# Designing a minibinder against Mediator subunit 31

Target sequence: MDTSDDAGNRLRFQLELEFVQCLANPNYLNFLAQRGYFKDKAFVNYLKYLLYWKEPDYAKYLKYPQCLHMLELLQYEHFRKELVNAQCAKFIDEQQILHWQHYSRKRMRLQQALAEQQQQQPQQNSSNASSAGK

Starting binder: SRRRRRRRLLEELYERAPRVAARLAERYAGGGGDDPDLDVLLIIAFLAFIEFFFESDEEDEPADRLVRAFQRYLDAAE

Predicted complex (target, then binder):
């Protein structure tokens, strides 16, 4: 059957949902920029098409709604050009993960204090055949 | 393992998807200057994402839902 039936439309919707959320990843945006995707007018027009995810009926499905902010920025040519520079992706990443670095450091200190109280050595896993993935 | 199975599926999808995109592009071939089909652009975006994922050496969770959605979509478009 063609892709215009209900089943095909739902599958397209589900895949677009996953793609639009990938735009929240600044390293993926840097990859797209370095590979020249933002120089393709059709691809940029596709990003404009994806703006419909801002409507409440669609935005409610987003697990990472910050992808909408990235999508809006992607409509500006200056932003797309800056994404070629890895420092731009790193800056975006740092703004998003500064809280993560603090949280991770605090949690590591708590785990170290707990381990020192228990002092139990974890046994090395020598029976796990599924770990031979190299 | 679950990670190895996922990688194998991603490799399969990476090999299949250009063929599906080419068929869809032929359906809309009106000569030079026509805008590509939105389905073709979506497939191209995911081909780029798979390539990025393989280069990033990351073992992250987002791949499961995305991979399943892509697999189902390609299966239906074929």
């Amino acid at each position: 059957m063609d892709t215009s039936d209900d089943a095909g439309n739902r599958l397209r919707f589900q895949l677009e949902l996953e793609f639009v959320q990938c735009l929240a990843n600044p390293n993926y945006l840097n990859f797209l920029a370095q590979r020249g995707y933002f120089k393709d007018k059709a691809f940029v027009n596709y990003l404009k098409y994806l703006l419909y995810w801002k409507e409440p009926d669609y935005a409610k499905y987003l697990k990472y709604p910050q992808c909408l902010h990235m999508l809006e920025l992607l409509q500006y040519e200056h932003f797309r050009k800056e994404l070629v520079n890895a420092q731009c992706a790193k800056f975006i990443d740092e703004q998003q993960i500064l809280h993560w670095q603090h949280y991770s450091r605090k949690r590591m200190r708590l785990q170290q204090a707990l381990a020192e109280q228990q002092q139990q050595q974890p046994q090395q896993n020598s029976s796990n055949a599924s770990s031979a993935g190299k | 393992s679950r990670r190895r199975r996922r990688r194998r599926l991603l490799e399969e999808l990476y090999e299949r998807a250009p063929r599906v995109a080419a068929r869809l592009a032929e359906r809309y071939a009106g000569g030079g200057g026509d805008d590509p089909d939105l389905d073709v652009l979506l497939i191209i975006a995911f081909l780029a994402f798979i390539e990025f994922f393989f280069e990033s050496d990351e073992e992250d969770e987002p791949a499961d839902r995305l991979v399943r959605a892509f697999q189902r979509y390609l299966d239906a478009a074929e």

The target is subunit 31 of the Mediator of RNA polymerase II transcription, from Eumetazoa. The 78-residue binder meets a largely helical site, mainly through its second and third helices. There the target offers a hydrophobic surface, including Leu11, Leu15, Phe19, Cys22, Tyr28, Phe31 and Tyr46, bordered by charged Arg12, Glu16, Glu18 and Arg35.

All structures and effects on binding here are computed predictions, not measurements. Each trial mutates the template, the best design so far, and mutated positions always belong to the binder.

## Trial 1: Pro62 to Gln, Tyr73 to Phe

Pro62 has no steady target contact, while Tyr73 packs against the target's Leu11, Arg12 and Leu15. Relative to the template, the pair makes the predicted interaction neither stronger nor weaker. Gln62 reaches target Tyr64, and Phe73 keeps the tyrosine's partners, suggesting that the hydroxyl is dispensable. The template stays.

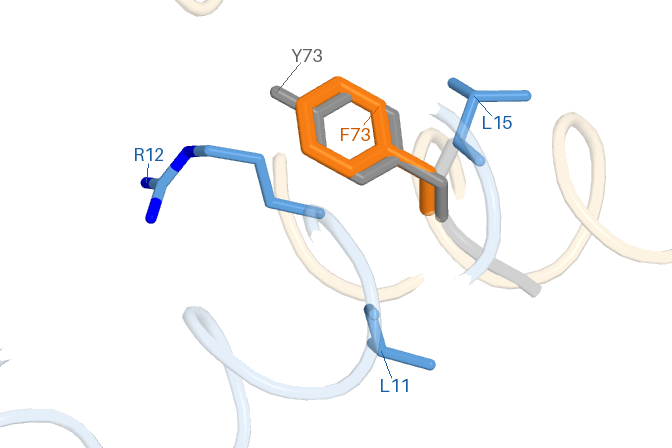
Tyr73 to Phe beside target Leu11, Arg12 and Leu15, with the old side chain gray, the new one orange and target residues blue. Each close-up shows one of several predicted models, with close polar atoms joined by dashes; the text follows the consensus of the predictions, so the two can differ.

## Trial 2: Phe49 to Tyr, Phe52 to Leu

Phe49 rests on the target's Cys22 and Tyr28, and Phe52 on its Asn27, Tyr28 and Phe31. On assessment, the variant is predicted to underperform the template by a wide margin. Tyr49 keeps the same partners, while Leu52 loses target Asn27. A hydroxyl in greasy surroundings may be costly, as may the lost ring at 52; this trial cannot separate them.

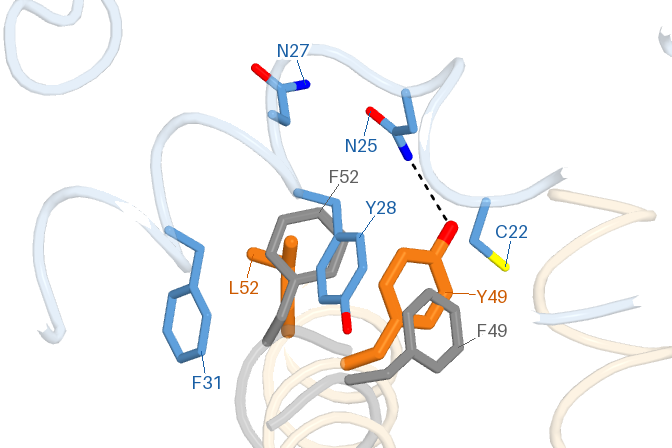
Phe49 to Tyr and Phe52 to Leu near target Cys22, Asn27, Tyr28 and Phe31.

## Trial 3: Leu42 to Phe, Phe46 to Tyr

Leu42 touches the target's Leu15, Glu16, Phe19 and Tyr46, and binder Phe46 touches its Leu15, Glu18 and Phe19. The mutant looks like a large step backward in predicted binding. Phe42 trades target Phe19 for Arg12, and the binder's new Tyr46 loses target Glu18. Packing by binder Pro36, Leu38 and Arg65 also suffers, so the added bulk probably fits poorly.

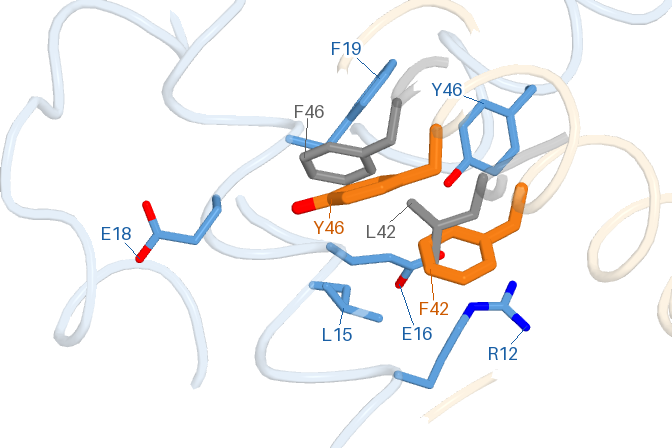
Leu42 to Phe and Phe46 to Tyr around target Arg12, Leu15, Glu16, Glu18 and Phe19.

## Trial 4: Glu51 to Leu, Glu55 to Ser

Both glutamates form salt bridges with target Arg35, and Glu51 also packs against target Phe31. The mutations leave the binder's modelled hold much looser. Leu51 stays on that ring and Ser55 grazes it, but the salt bridges vanish and the pose shifts. The arginine appears to need an acidic partner.

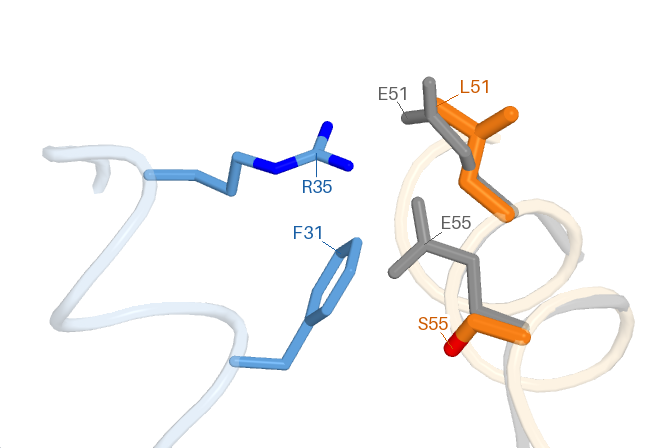
Glu51 to Leu and Glu55 to Ser beside target Phe31 and Arg35.

## Trial 5: Phe46 to Ala, Ala76 to Tyr

Phe46 lies against the target's Leu15, Glu18 and Phe19, while Ala76 only brushes its Leu11. This variant gains predicted affinity and becomes the template.

Tyr76 packs on the target's Ala7, Gly8 and Leu11 and hydrogen-bonds to the backbone of its Ser4. Ala46 makes little contact, but binder Leu66 now reaches target Phe19. The tyrosine plausibly extends the interface while the alanine lets the helices settle, though neither is tested alone.

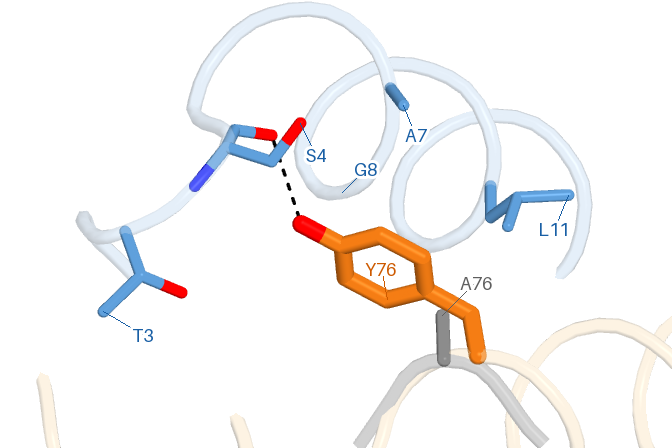
Ala76 to Tyr beside target Ser4, Ala7, Gly8 and Leu11.

## Trial 6: Glu51 to His, Ala69 to Arg

Glu51 pairs with target Arg35 and touches its Phe31, while Ala69 sits against target Leu15. Relative to the template, these mutations make the predicted interaction far weaker. No reliable binding arrangement emerges, so new contacts cannot be read. Losing the acid could be responsible, as could forcing a long, charged arginine against a leucine.

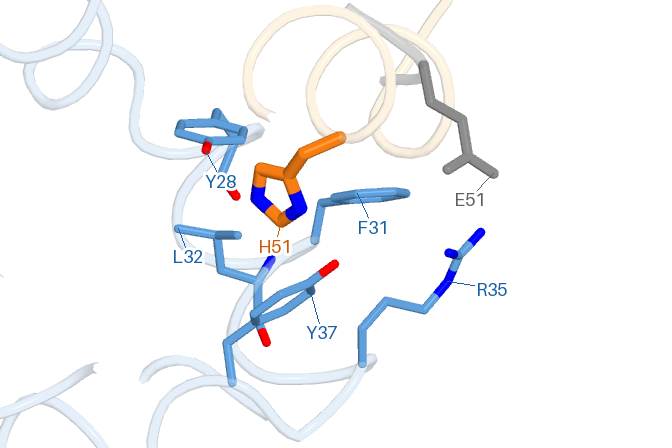
Glu51 to His, laid onto the earlier design's pose, near target Phe31 and Arg35.

## Trial 7: Ala48 to Glu, Phe52 to Leu

Ala48 touches target Tyr37, and Phe52 the target's Asn27, Tyr28 and Phe31. Assessed together, the mutations give a binder expected to perform like the template, which stays.

In a shifted pose, Glu48 forms a salt bridge with target Arg35, hydrogen-bonds to its Tyr37 and packs on its Phe31 and Tyr37. Leu52 again loses target Asn27. Either gain and loss cancel, or Leu52 is harmless and Tyr49 was the larger problem in trial 2.

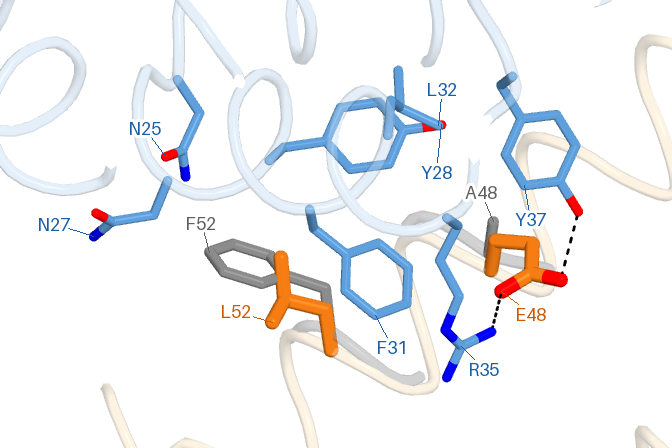
Ala48 to Glu and Phe52 to Leu near target Tyr28, Phe31, Arg35 and Tyr37.

## Trial 8: Phe49 to Val, Arg72 to Ala

Phe49 packs against the target's Cys22 and Tyr28, while Arg72 now only skims its Leu11. In the prediction, this mutant looks like an improvement, and it is carried forward as the template.

Val49 keeps both partners and adds target Phe19, whereas Ala72 remains marginal. Target Tyr28 exchanges a hydrogen bond with the backbone of binder Ala45 for one with binder Asp60, and binder Ala69 reaches target Gln14. A compact hydrophobe at 49 probably seats better, although removing the arginine may contribute.

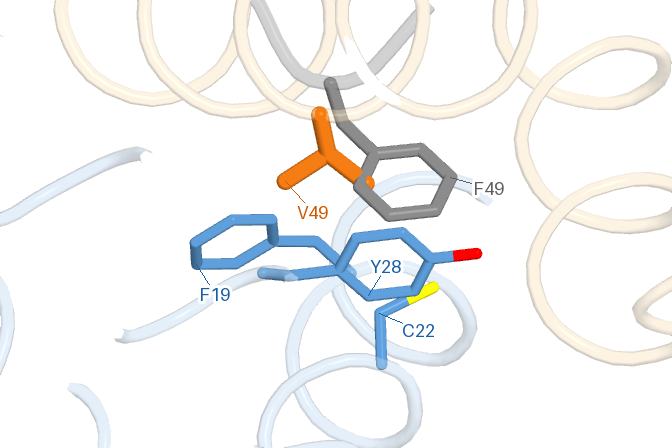
Phe49 to Val against target Phe19, Cys22 and Tyr28.

## Trial 9: Pro62 to Gln, Ala63 to Phe

In this template, Pro62 touches target Tyr64 and Ala63 touches target Tyr28. The mutations leave the predicted hold looser. Gln62 adds target Cys22, but Phe63 finds no steady contact, and binder Leu42, Ile44 and Ala45 lose packing on target aromatics. The ring may be too large for the alanine's place.

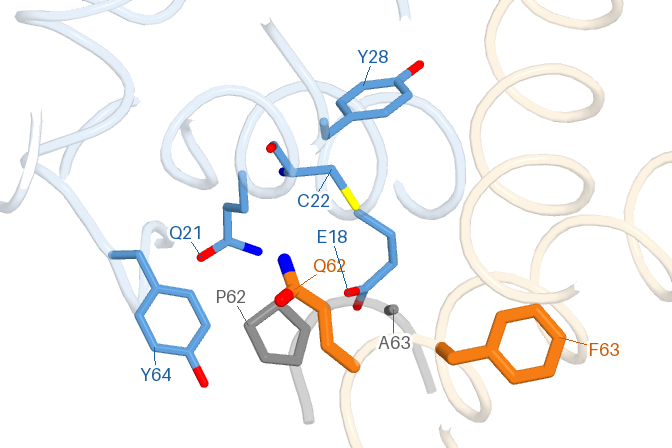
Pro62 to Gln and Ala63 to Phe near target Cys22, Tyr28 and Tyr64.

## Trial 10: Leu41 to Arg, Pro62 to Gln

Leu41 packs against the target's Ala42, Phe43 and Tyr46, and Pro62 against its Tyr64. The variant loses predicted affinity. The pose shifts, and although Gln62 gains packing on target Cys22 and a hydrogen bond to the backbone of its Gln21, Arg41 loses target Phe43. Charge probably suits that hydrophobic patch poorly, but Gln62, tolerated only on an earlier template, may share the cost.

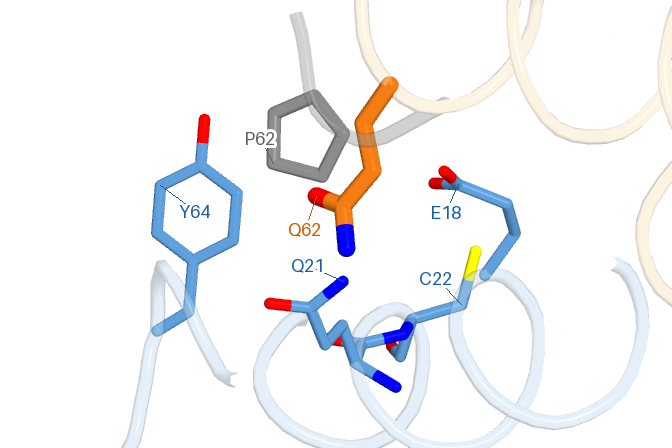
Pro62 to Gln beside target Gln21, Cys22 and Tyr64.

## Trial 11: Ile50 to Val, Leu66 to Phe

Ile50 has no steady target contact, while Leu66 nestles against the target's Glu18, Phe19 and Cys22. Relative to the template, the pair weakens the computed interaction. The pose shifts, and Phe66 touches the target's Leu15 and Glu18 but leaves its Phe19 and Cys22. The rigid ring seems a poorer fit than leucine, though Val50, still away from the target, could alter the binder's own packing.

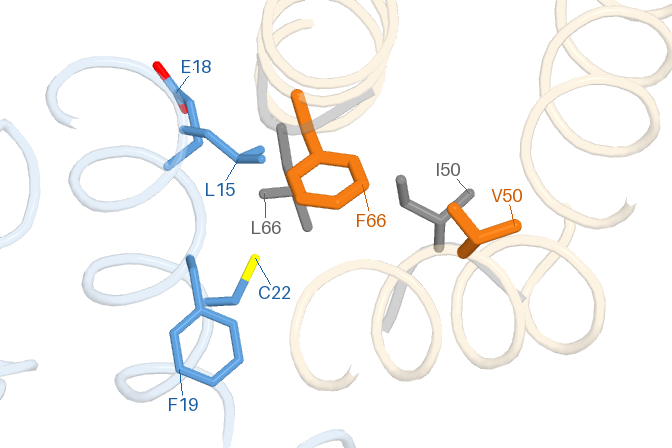
Leu66 to Phe and Ile50 to Val, with target Leu15, Glu18, Phe19 and Cys22.

## Trial 12: Glu58 to Ala, Glu61 to Asp

Glu58 lies in a loop without steady target contact, and Glu61 hydrogen-bonds to target Tyr64. On assessment, the variant's predicted binding matches that of the template, which is retained. In a shifted pose, Asp61 keeps the hydrogen bond, packs on that tyrosine and forms a salt bridge with target Lys63; Ala58 stays clear. The extra contacts bring no evident benefit, perhaps because water competes for exposed charges.

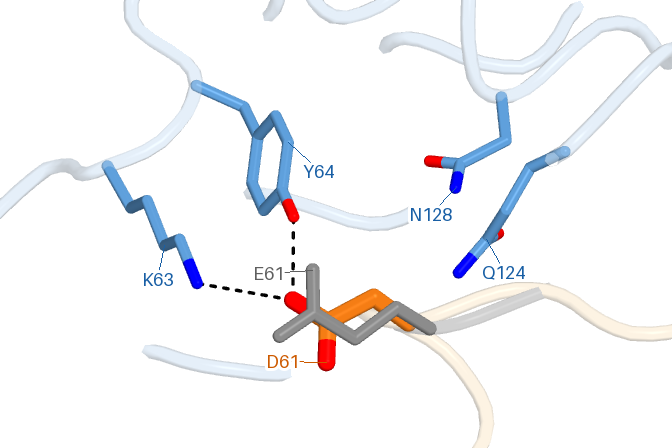
Glu61 to Asp near target Lys63 and Tyr64, with the old binder laid onto the new pose.

## Trial 13: Leu41 to Val, Ala63 to Gly

Leu41 covers the target's Ala42, Phe43 and Tyr46, and Ala63 meets its Tyr28. This mutant looks like a major step backward in predicted binding, and it cannot be placed on the target with confidence. Both mutations trim nonpolar contact surface, and both residues favor helices less than those they replace, so packing or folding could be at fault.

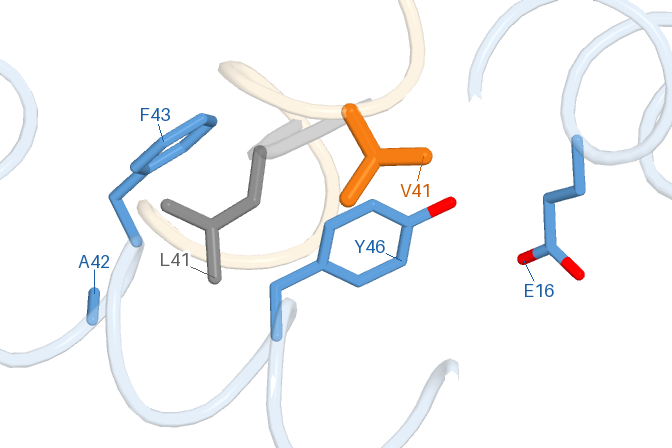
Leu41 to Val near target Ala42, Phe43 and Tyr46.

## Trial 14: Leu42 to Lys, Glu58 to Asp

Leu42 lies among the target's Leu15, Glu16, Phe19 and Tyr46, while Glu58 makes no lasting contact. The mutations leave the modelled hold looser. Lys42 forms a salt bridge with target Glu16 and touches its Arg12, but abandons its Leu15 and Phe19. With Asp58 still off the interface, the likeliest explanation is that the ion pair does not repay the lost hydrophobic packing.

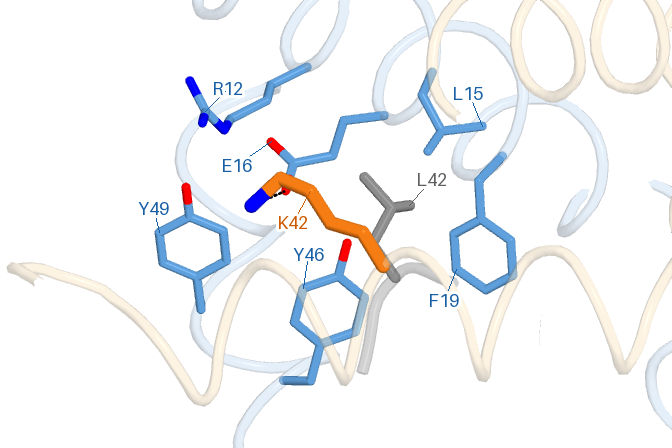
Leu42 to Lys among target Arg12, Leu15, Glu16, Phe19 and Tyr46.

## Trial 15: Ser56 to Gln, Tyr73 to Ala

Ser56 has no steady target contact, while Tyr73 spans the target's Leu11, Arg12 and Leu15. This variant is predicted to lose affinity. Gln56 stays clear of the target, and Ala73 merely grazes its Leu11. The shifted pose pairs binder Arg27 with target Asp5 and binder Asp34 with target Arg12, but these salt bridges apparently cannot replace the ring.

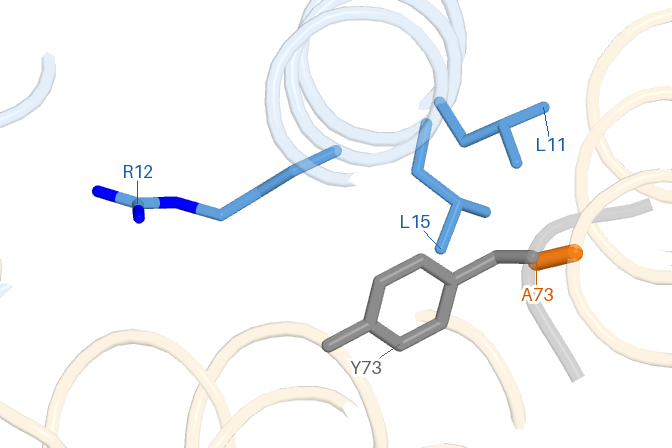
Tyr73 to Ala beside target Leu11, Arg12 and Leu15.

## Trial 16: Arg65 to Thr, Leu66 to Lys

Arg65 forms a salt bridge with target Glu18 while lying near the like charge of target Lys63. Leu66 packs on the target's Glu18, Phe19 and Cys22. Relative to the template, the mutations make the predicted interaction much weaker, and no dependable pose is found. Removing the salt bridge and putting a charge against hydrophobic residues are both plausible causes.

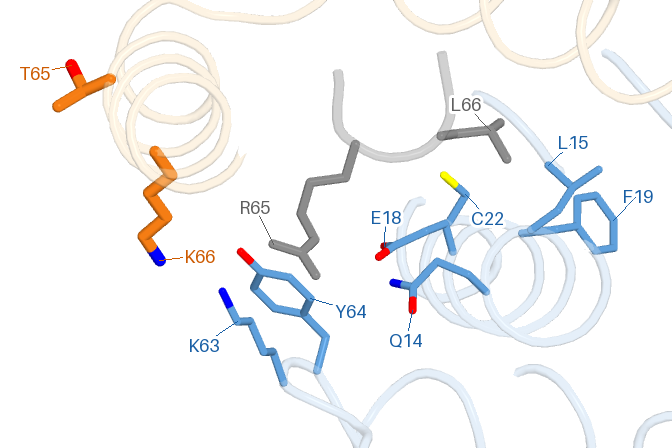
Arg65 to Thr and Leu66 to Lys, laid onto the earlier design's pose, near target Glu18, Phe19, Cys22 and Lys63.

## Trial 17: Ala72 to Phe, Tyr73 to Phe

Ala72 just brushes target Leu11, and Tyr73 packs on the target's Leu11, Arg12 and Leu15. When assessed, the variant is expected to bind much like the template, which stays. Phe72 makes hardly more contact than alanine, and Phe73 preserves the tyrosine's packing. As in trial 1, the ring at 73 seems to be what matters.

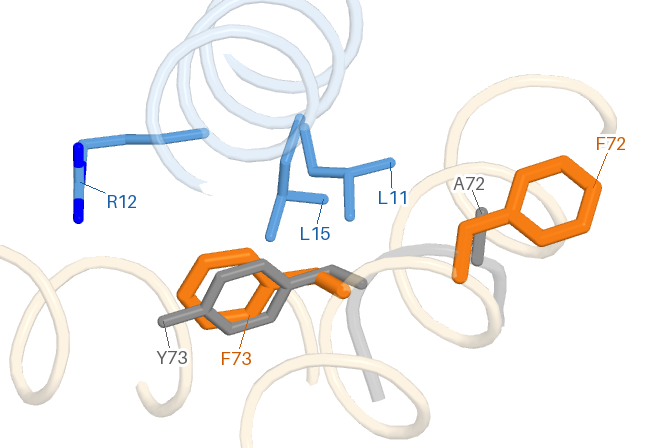
Ala72 to Phe and Tyr73 to Phe beside target Leu11, Arg12 and Leu15.

## Trial 18: Glu58 to Val, Leu66 to His

Glu58 sits apart from the target, while Leu66 contacts its Glu18, Phe19 and Cys22. The mutant looks like a severe setback for predicted binding, and its placement on the target is uncertain. Because position 58 accepted alanine in trial 12, suspicion falls mainly on the polar ring of His66, although valine could disturb the loop.

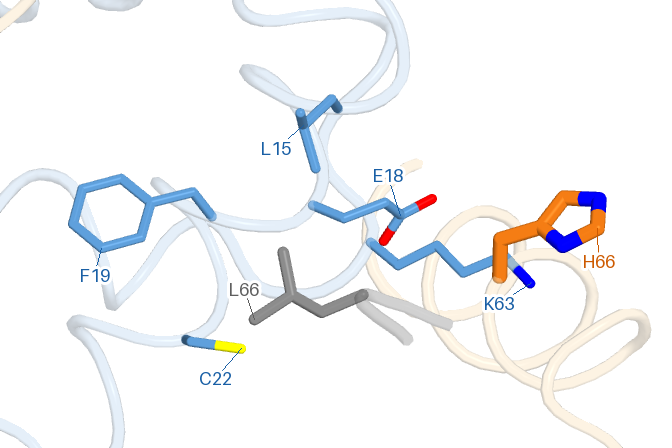
Leu66 to His, laid onto the earlier design's pose, near target Glu18, Phe19 and Cys22.

## The resulting design

The best design comes from trial 8 and carries Phe46 to Ala, Phe49 to Val, Arg72 to Ala and Ala76 to Tyr. It is predicted to bind far better than the starting binder, with a confidently modelled interface.

Final binder: SRRRRRRRLLEELYERAPRVAARLAERYAGGGGDDPDLDVLLIIAALAVIEFFFESDEEDEPADRLVRAFQAYLDYAE

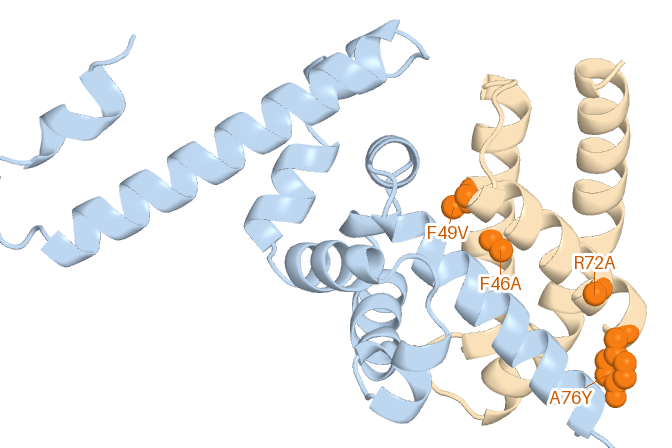
The whole final complex, with the target pale blue, the binder pale orange and side chains that differ from the start as orange spheres.

## What the target wants from a binder

Because mutations came in pairs, preferences at single positions are inferences. The predictions favor an aliphatic center: binder Leu42, Val49 and Leu66 around target Phe19, with a small alanine at 46, and Leu41 on the target's Ala42, Phe43 and Tyr46. Alanine appears to suit the binder's close approaches at 63 and 69.

Aromatic rings are favored farther out. Binder position 73 takes tyrosine or phenylalanine over the target's Leu11, Arg12 and Leu15, and Tyr76 extends the interface to the target's Ala7 and Gly8. Binder Phe52 covers the target's Tyr28 and Phe31, though leucine is tolerated alongside Glu48.

At the rim, the predictions favor keeping complementary charges, notably binder Glu51 with target Arg35 and, less certainly, binder Arg65 with target Glu18. Binder Asp39 also pairs with target Arg12 but is untested. Position 72 of the binder appears permissive.

The predictions disfavor charged side chains at binder positions 41, 42, 66 and 69, larger rings at 42, 63 and 66, tyrosine at 46 or 49, and trimming 41, 63 or 73. New salt bridges do not appear to compensate for lost hydrophobic packing.